Notes on a minibinder for a Streptomyces GNAT family N-acetyltransferase

The binder covers a largely helical surface of this Streptomyces acetyltransferase, where aromatic and leucine side chains lie among charged residues and neighboring loops. The starting design has 66 residues and meets the target through its N-terminal loop and first two helices. All structures and effects reported here are computational predictions, not measurements.

Target sequence: MGMSVIVAAAQESDAEQIFRLQYLCFQSEAERYGNYRIEALVEPLDSVRASVGRDCVFVARLGDEVVGAVTGRVGEDGTARIGKLCVHPRLQRHGLGARLLLAVERALTTERGASLLRLHTGHRSDLNLRLYRRAGYAAVGDTTVDGVQQIVLEKAAPTGQEYAASA

Starting binder: SKLVYTKEEKEKHGKIFNEMKKLLVEKGFKNMSEEQKAKARVVFNRQEYVYPELKELLEKLKKIVK

Co-folded model of the target and the binder:
């Protein structure tokens, strides 16, 4: 497979593939934590379709196939909540999660005015924790979602006038 | 669409599906715990995207776990 992976804003036509990818990616998390109420697993296709039109949704494409996705949304308090980050299991550890995260962060901060970026993950989700810490997120507390302890991580968003860093 | 599920992922999801079918036959949906019911709804509403050939069976199973 010699094609490169392209990260881009999701189109409405991506919704079914995002929906399929979510089941693939979050089934293992559901088994791991015993939680089958995860939004990405229980939401209908029309919810995914609406989210693409409403939220900051990014995809990674290999050719015409969606192999990664992420969603972000800014609340009234200026906090962006990032979630539903998933990468096809066979394409993990190739930096796609980081690329998706960076893309959605830039859109949330530059287009949607986020001042704070927040996400959460399970305490045994070592790959996610490593990804988020390398991306500059720091743990700020815990929460419980459907009886599962989650680590809450945050990163301050750059202002709308932040210049490109030299690094 | 055709490359999302590898052989390994299909086998894993097939096992999950077969285990849930077995539980449904043995207990009946009404006798499942709330966590088992939540799992059944997820599995039966989503499995056609792993095995499209099961669509007719899954339409019947979706009605049972509604």
């Amino acid at each position: 497979m010699g094609m490169s992976v392209i990260v881009a804003a999701a189109q409405e036509s991506d919704a079914e593939q995002i929906f399929r990818l979510q089941y693939l990616c979050f089934q293992s998390e559901a088994e791991r934590y015993g939680n089958y109420r995860i939004e990405a697993l229980v939401e209908p296709l029309d919810s995914v379709r609406a989210s693409v039109g409403r939220d900051c949704v990014f995809v990674a494409r290999l050719g015409d196939e969606v192999v990664g996705a992420v969603t972000g949304r800014v609340g009234e308090d200026g906090t962006a909540r990032i979630g539903k980050l998933c990468v096809h299991p066979r394409l993990q550890r190739h930096g796609l999660g980081a690329r998706l995260l960076l893309a959605v962060e830039r859109a949330l901060t530059t287009e949607r005015g986020a001042s704070l970026l927040r996400l959460h993950t399970g305490h045994r989700s070592d790959l996610n924790l490593r990804l988020y810490r390398r991306a500059g997120y720091a743990a700020v507390g815990d929460t419980t979602v459907d009886g599962v302890q989650q680590i809450v991580l945050e990163k301050a968003a750059p202002t709308g006038q932040e210049y490109a860093a030299s690094a | 669409s055709k490359l999302v599920y590898t052989k390994e992922e299909k086998e894993k999801h097939g096992k999950i599906f077969n285990e849930m079918k077995k539980l449904l036959v043995e207990k009946g949906f009404k006798n499942m715990s709330e966590e088992q019911k939540a799992k059944a709804r997820v599995v039966f509403n989503r499995q056609e995207y792993v095995y499209p050939e099961l669509k007719e069976l899954l339409e019947k199973l979706k009605k049972i776990v509604k």

Each variant is compared with the template, the best design up to that point. Changes always refer to binder residues.

1. V42G, in helix 2, is a far poorer predicted binder. Binder Val42 rests against target Tyr36 and Leu41, and with glycine the complex cannot be modelled reliably. Both the lost hydrophobic side chain and glycine's weak helix propensity may contribute.

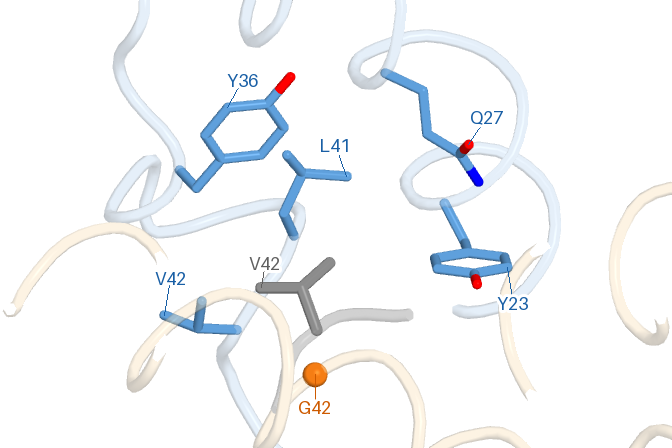
V42G near target Tyr23, Tyr36 and Leu41, with the old side chain gray, the new one orange and target residues blue. These views use one predicted model apiece and draw its polar contacts as dashes; the text follows the consensus of the predictions, so the two can differ.

2. E9D, in helix 1, strongly outperforms the starting design in silico and becomes the template. Glutamate and aspartate both touch target Leu24, but binder Leu3 gains a backbone hydrogen bond to target His88, and binder Tyr5 now lies against target Arg20. The shorter acid may let the N-terminal loop settle better, although helix contacts with target Tyr23 and Gln27 are lost.

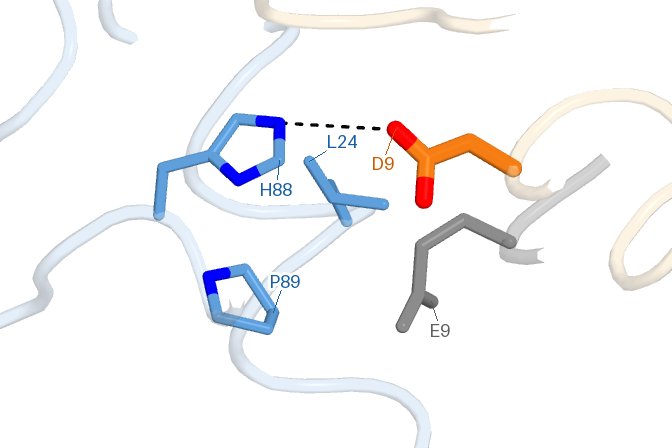
E9D with target Leu24, His88 and Pro89.

3. K21L and L58A together are predicted to improve binding, and both are carried forward. Neither position, in helices 1 and 3, touches the target steadily before or after. Elsewhere, binder Val4 reaches target Leu24 and binder His13 hydrogen-bonds to target Tyr23, while other contacts fade. The benefit is presumably indirect and cannot be assigned to either change.

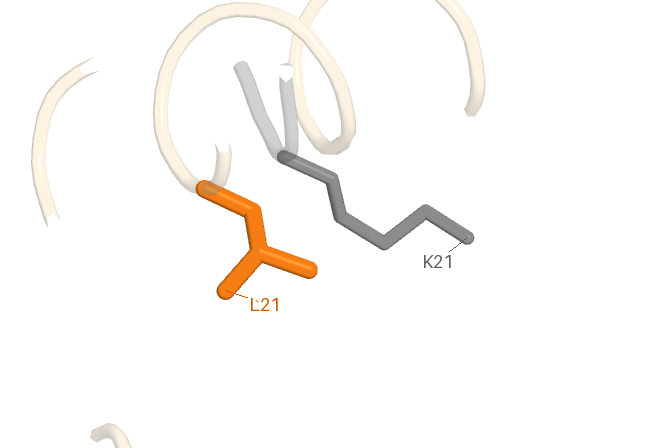
K21L, with no target residue near enough to draw.

4. Y5W with V42Y underperforms badly in silico. In the template, loop residue Tyr5 hydrogen-bonds to the backbone of target Arg20, and binder Val42 fits against target Tyr23, Tyr36 and Leu41. The variant has no dependable placement on the target. Tryptophan lacks the hydroxyl and tyrosine may crowd the valine's site, but the two effects cannot be separated.

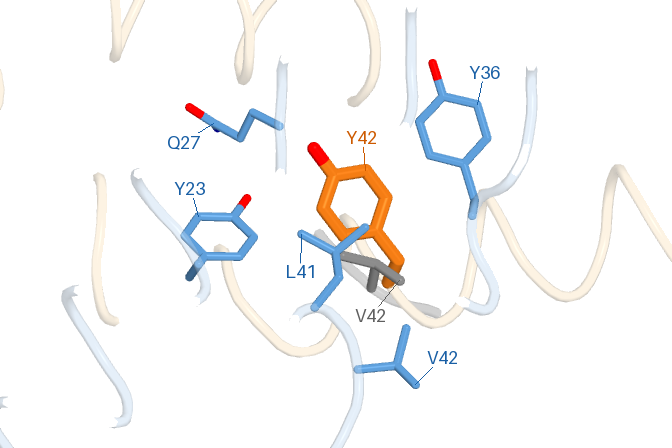
V42Y with target Tyr23, Gln27, Tyr36, Leu41 and Val42.

5. K60E is a poorer predicted binder. This helix 3 position makes no lasting target contact with either charge. The binder's N-terminal loop gives up backbone hydrogen bonds to target Glu65 and His88 and engages Arg20 and Leu21 instead. The contacts do not explain how this distant change causes the shift.

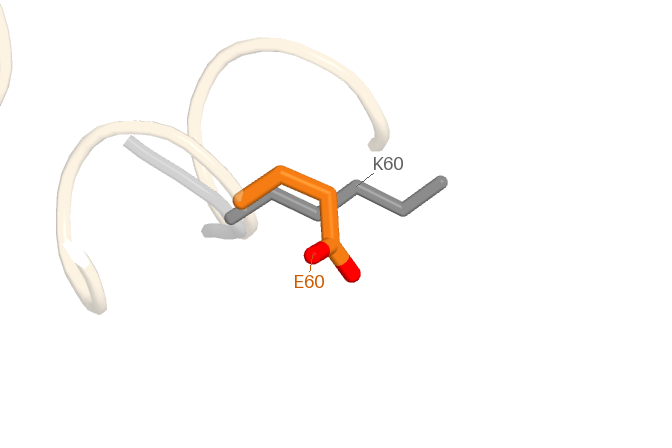
K60E, with no target residue near enough to draw.

6. Y49M, in helix 2, is predicted to impair binding. Binder Tyr49 lies against target Phe19 and Leu45. Methionine keeps Phe19 and the backbone hydrogen bond to target Arg20, but trades Leu45 for contacts with Glu16 and Arg20. A broad ring probably covers this hydrophobic patch better than a flexible chain.

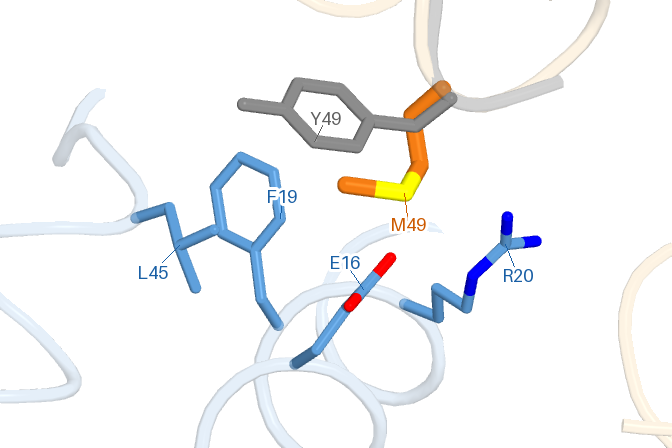
Y49M with target Glu16, Phe19, Arg20 and Leu45.

7. With V42A, the design is a much poorer predicted binder. Alanine still touches target Tyr36 but no longer reaches Tyr23 or Leu41, and binder Val50 also loses target Tyr23. Since alanine favors helices, the result suggests that valine matters for the space it fills.

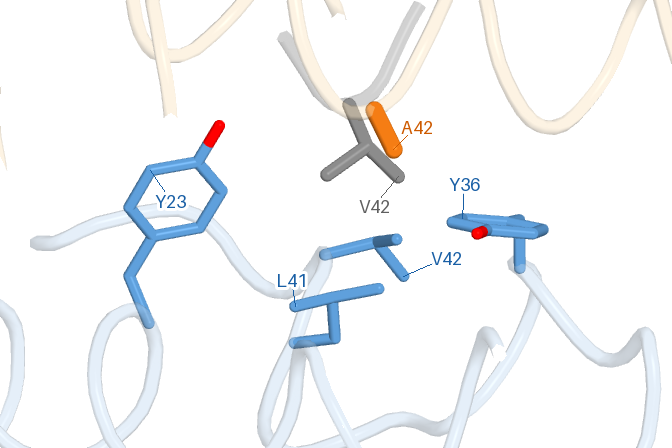
V42A with target Tyr23, Tyr36, Leu41 and Val42.

8. H13F, in helix 1, outperforms the template in silico and replaces it. Histidine touches and hydrogen-bonds to target Tyr23, whereas phenylalanine gives up that bond and spreads across Tyr23, Leu24 and Gln27. The wider nonpolar contact appears to be worth more here. The N-terminal region also rearranges, with binder Val4 and Asp9 taking over from Leu3 in hydrogen bonding to target His88.

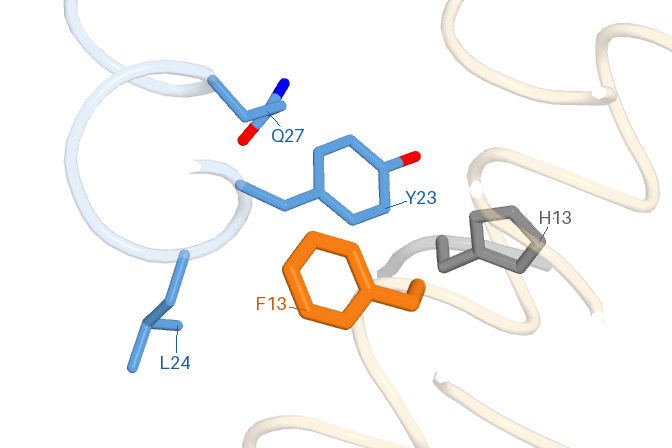
H13F with target Tyr23, Leu24 and Gln27.

9. L3F leaves predicted binding essentially unchanged and is not kept. In the binder's loop, leucine touches target Asp64 and Glu65. Phenylalanine retains both, reaches target Gln17 and makes a backbone hydrogen bond to Arg20. These polar surroundings may offer little reward for a larger hydrophobic group.

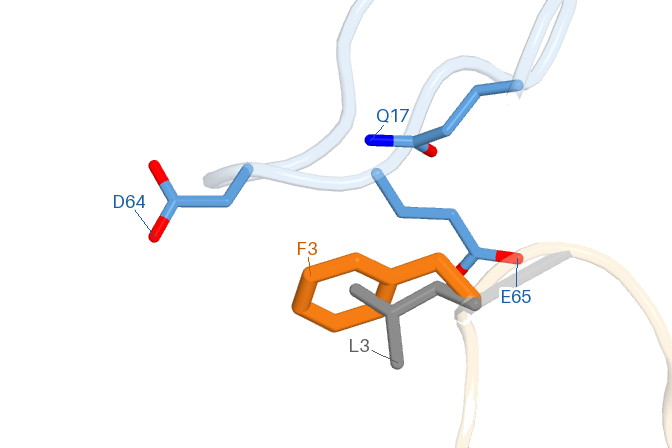
L3F with target Gln17, Asp64 and Glu65.

10. K12Y with F13S is predicted to impair binding severely. Binder Lys12 hydrogen-bonds to target Gln27, while tyrosine simply rests against Gln27 and Ser28. Serine at position 13 bonds to Gln27 but leaves target Tyr23 and Leu24, and binder Val4 loses its packing too. Removing the phenylalanine ring is a plausible cause, though the pair does not isolate it.

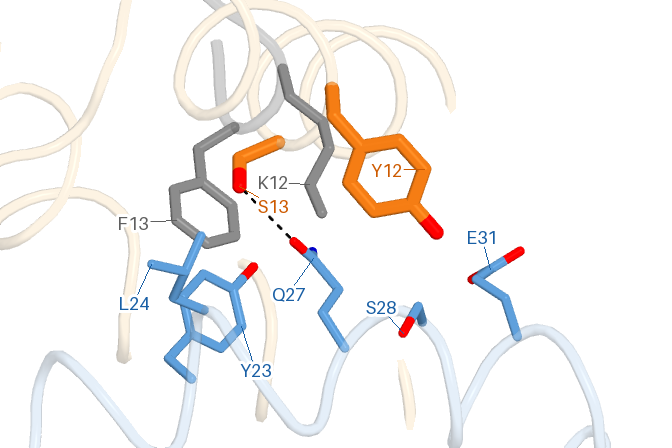
K12Y and F13S with target Tyr23, Leu24, Gln27, Ser28 and Glu31.

11. K39M, in helix 2, performs about as well as the template in silico, and the lysine stays. Methionine preserves the contact with target Tyr36 but cannot form the salt bridge to target Glu31. That ion pair seems dispensable, although new backbone hydrogen bonds from binder Leu3 could mask a cost.

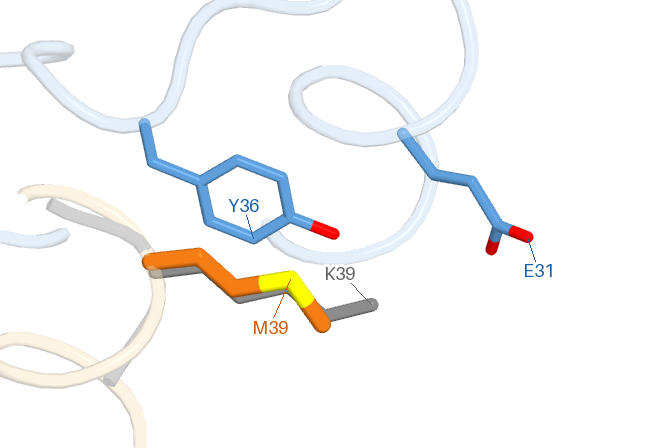
K39M with target Glu31 and Tyr36.

12. K12E with A38T gives a poorer predicted binder. Glutamate loses the lysine's hydrogen bond to target Gln27 and finds no steady partner, while threonine in helix 2 touches target Tyr36 and Arg37 just as alanine does. Binder Val4 and Asp9 also release target His88. The local loss is at position 12, but threonine may share responsibility.

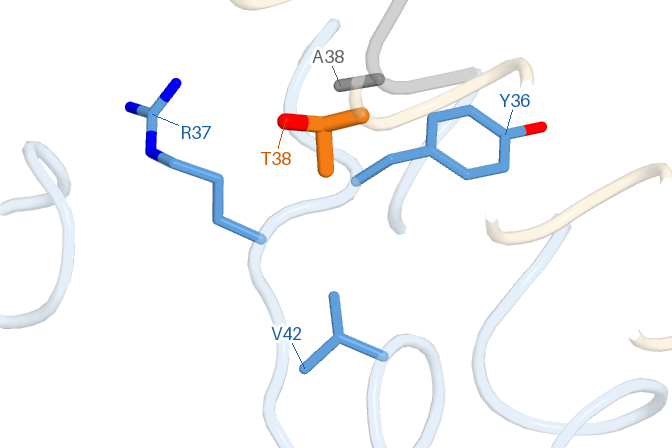
A38T with target Tyr36, Arg37 and Val42.

13. K12W underperforms in silico. Tryptophan lies against target Leu24 and Gln27 in place of the lysine's hydrogen bond, and neighboring binder Phe13 loses its contact with Gln27. Tested alone, this change suggests that a slender hydrogen-bond donor suits the site better than a second ring.

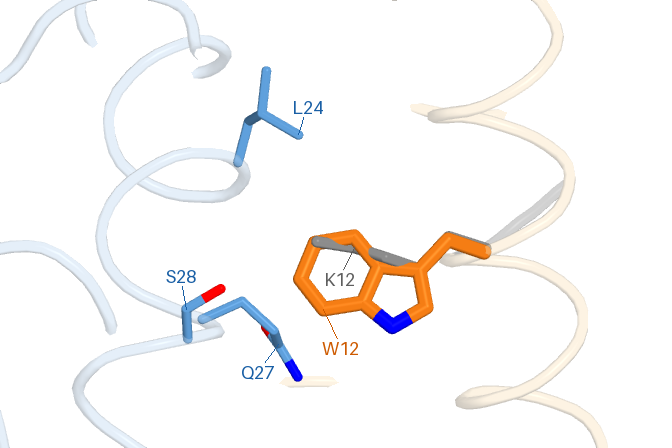
K12W with target Leu24, Gln27 and Ser28.

14. K2M has no clear effect on predicted binding and is set aside. Binder Lys2 bonds to target Arg20 through its backbone, whereas methionine only grazes that residue. This contact near the chain end apparently contributes little.

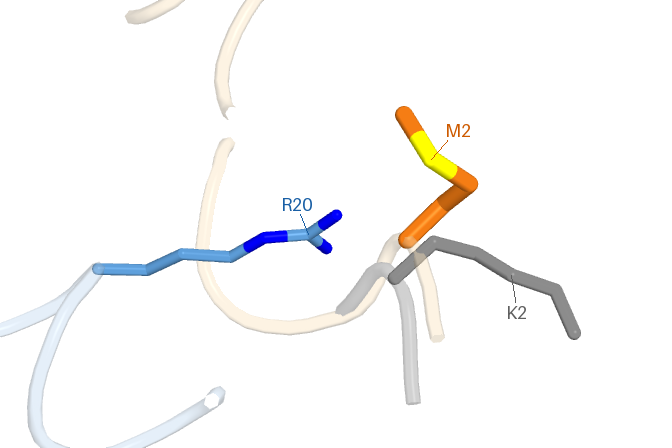
K2M with target Arg20.

15. V4E with Y49L is a far poorer predicted binder. Binder Val4 nestles against target Gln17, Arg20 and Leu21 and bonds through its backbone to His88, all of which glutamate loses. Leucine at position 49 keeps target Phe19 and picks up Arg20 and Tyr23 but, like methionine, misses Leu45. Both sites are disturbed, so either change could account for much of the drop.

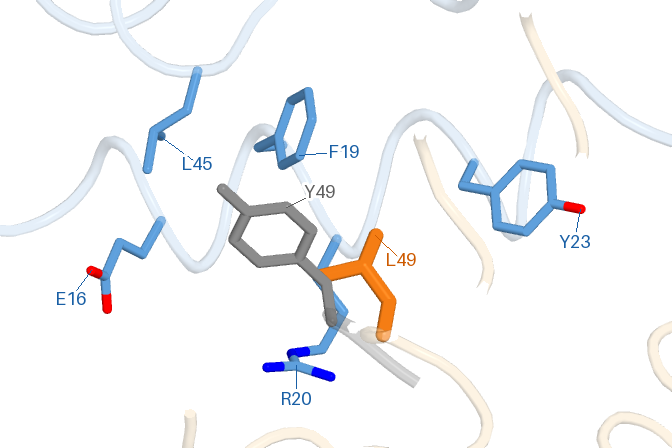
Y49L with target Glu16, Phe19, Arg20, Tyr23 and Leu45.

16. Y5I is predicted to impair binding sharply. Tyrosine lies along target Arg20 and hydrogen-bonds to its backbone, while isoleucine touches target Leu24 instead. Binder Val4 also comes away from target Gln17, Arg20 and Leu21. The tyrosine's reach and hydroxyl probably hold the whole loop in position.

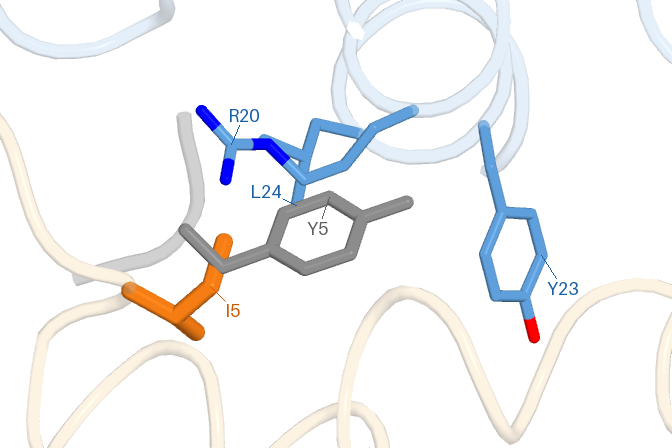
Y5I with target Arg20, Tyr23 and Leu24.

17. R46I, in helix 2, falls far below the template in silico. Binder Arg46 donates hydrogen bonds to the backbone of target Phe19, Ala40, Leu41 and Glu43, while also lying against Phe19, Tyr23 and Leu41. Isoleucine retains only the nonpolar contacts with Phe19 and Tyr23. The likely cost is leaving those backbone carbonyls without the guanidinium group.

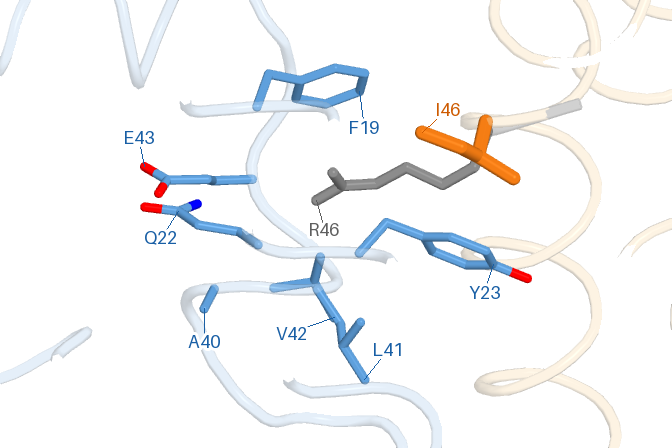
R46I with target Phe19, Gln22, Tyr23, Ala40, Leu41, Val42 and Glu43.

18. D9P makes a much poorer predicted binder. Proline still touches target Leu24 but cannot reproduce the aspartate's hydrogen bond to target His88, and binder Val4 loses its packing. Proline may also distort the start of helix 1. Together with the earlier glutamate, this points to a preference for a short, helix-compatible polar residue.

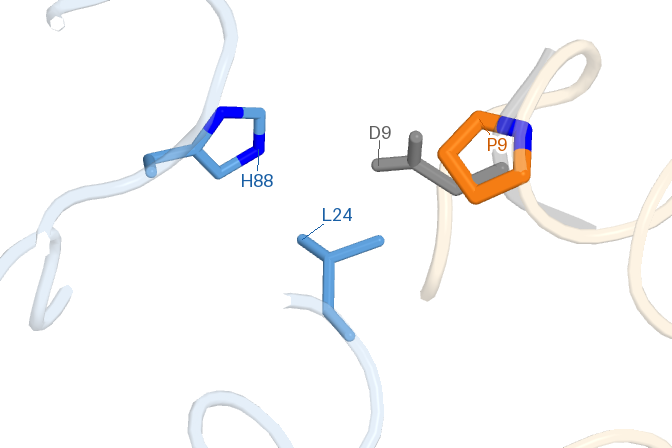
D9P with target Leu24 and His88.

19. R46F underperforms by a wide margin in silico. The ring contacts target Phe19, Arg20 and Tyr23 but makes none of the arginine's hydrogen bonds, and binder Lys12 and Phe13 both lose target Gln27. As with isoleucine, hydrophobic bulk appears unable to replace the polar network.

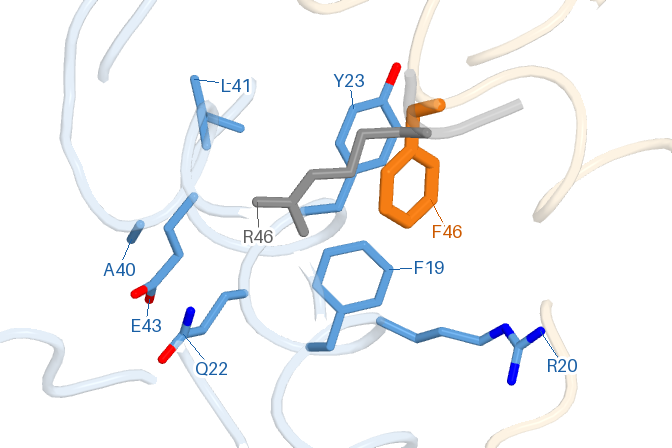
R46F with target Phe19, Arg20, Gln22, Tyr23, Ala40, Leu41 and Glu43.

The best design overall is variant 8, which carries E9D, H13F, K21L and L58A. It is a far better predicted binder than the starting design, and its interface is modelled with confidence.

Final binder: SKLVYTKEDKEKFGKIFNEMLKLLVEKGFKNMSEEQKAKARVVFNRQEYVYPELKELAEKLKKIVK

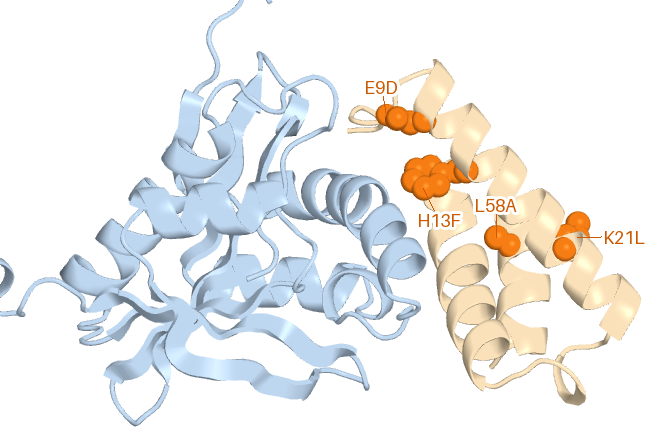
The final complex, with the target pale blue, the binder pale orange and side chains that differ from the start as orange spheres.

For this target, the predictions favor an interface anchored by helix 2. Binder position 46 needs arginine to reach the backbone of target Phe19, Ala40, Leu41 and Glu43. Position 42 prefers a compact hydrophobic residue, valine, against target Tyr23, Tyr36 and Leu41, and position 49 prefers tyrosine over target Phe19 and Leu45.

In helix 1, the favored residues are Asp9 beside target Leu24 and His88, Lys12 bonding to target Gln27, and Phe13 across target Tyr23 and Leu24. The binder's loop does best with Tyr5 bonded to the backbone of target Arg20, and probably with nonpolar Val4 against target Leu21. Binder positions 2, 3 and 39 tolerate the replacements tried.

The predictions argue against shrinking binder residue 42, making 46 hydrophobic, removing the rings at 5 or 49, or placing proline at 9 or a bulky ring at 12. Even away from the interface they show preferences, favoring Leu21 with Ala58 and lysine over glutamate at 60.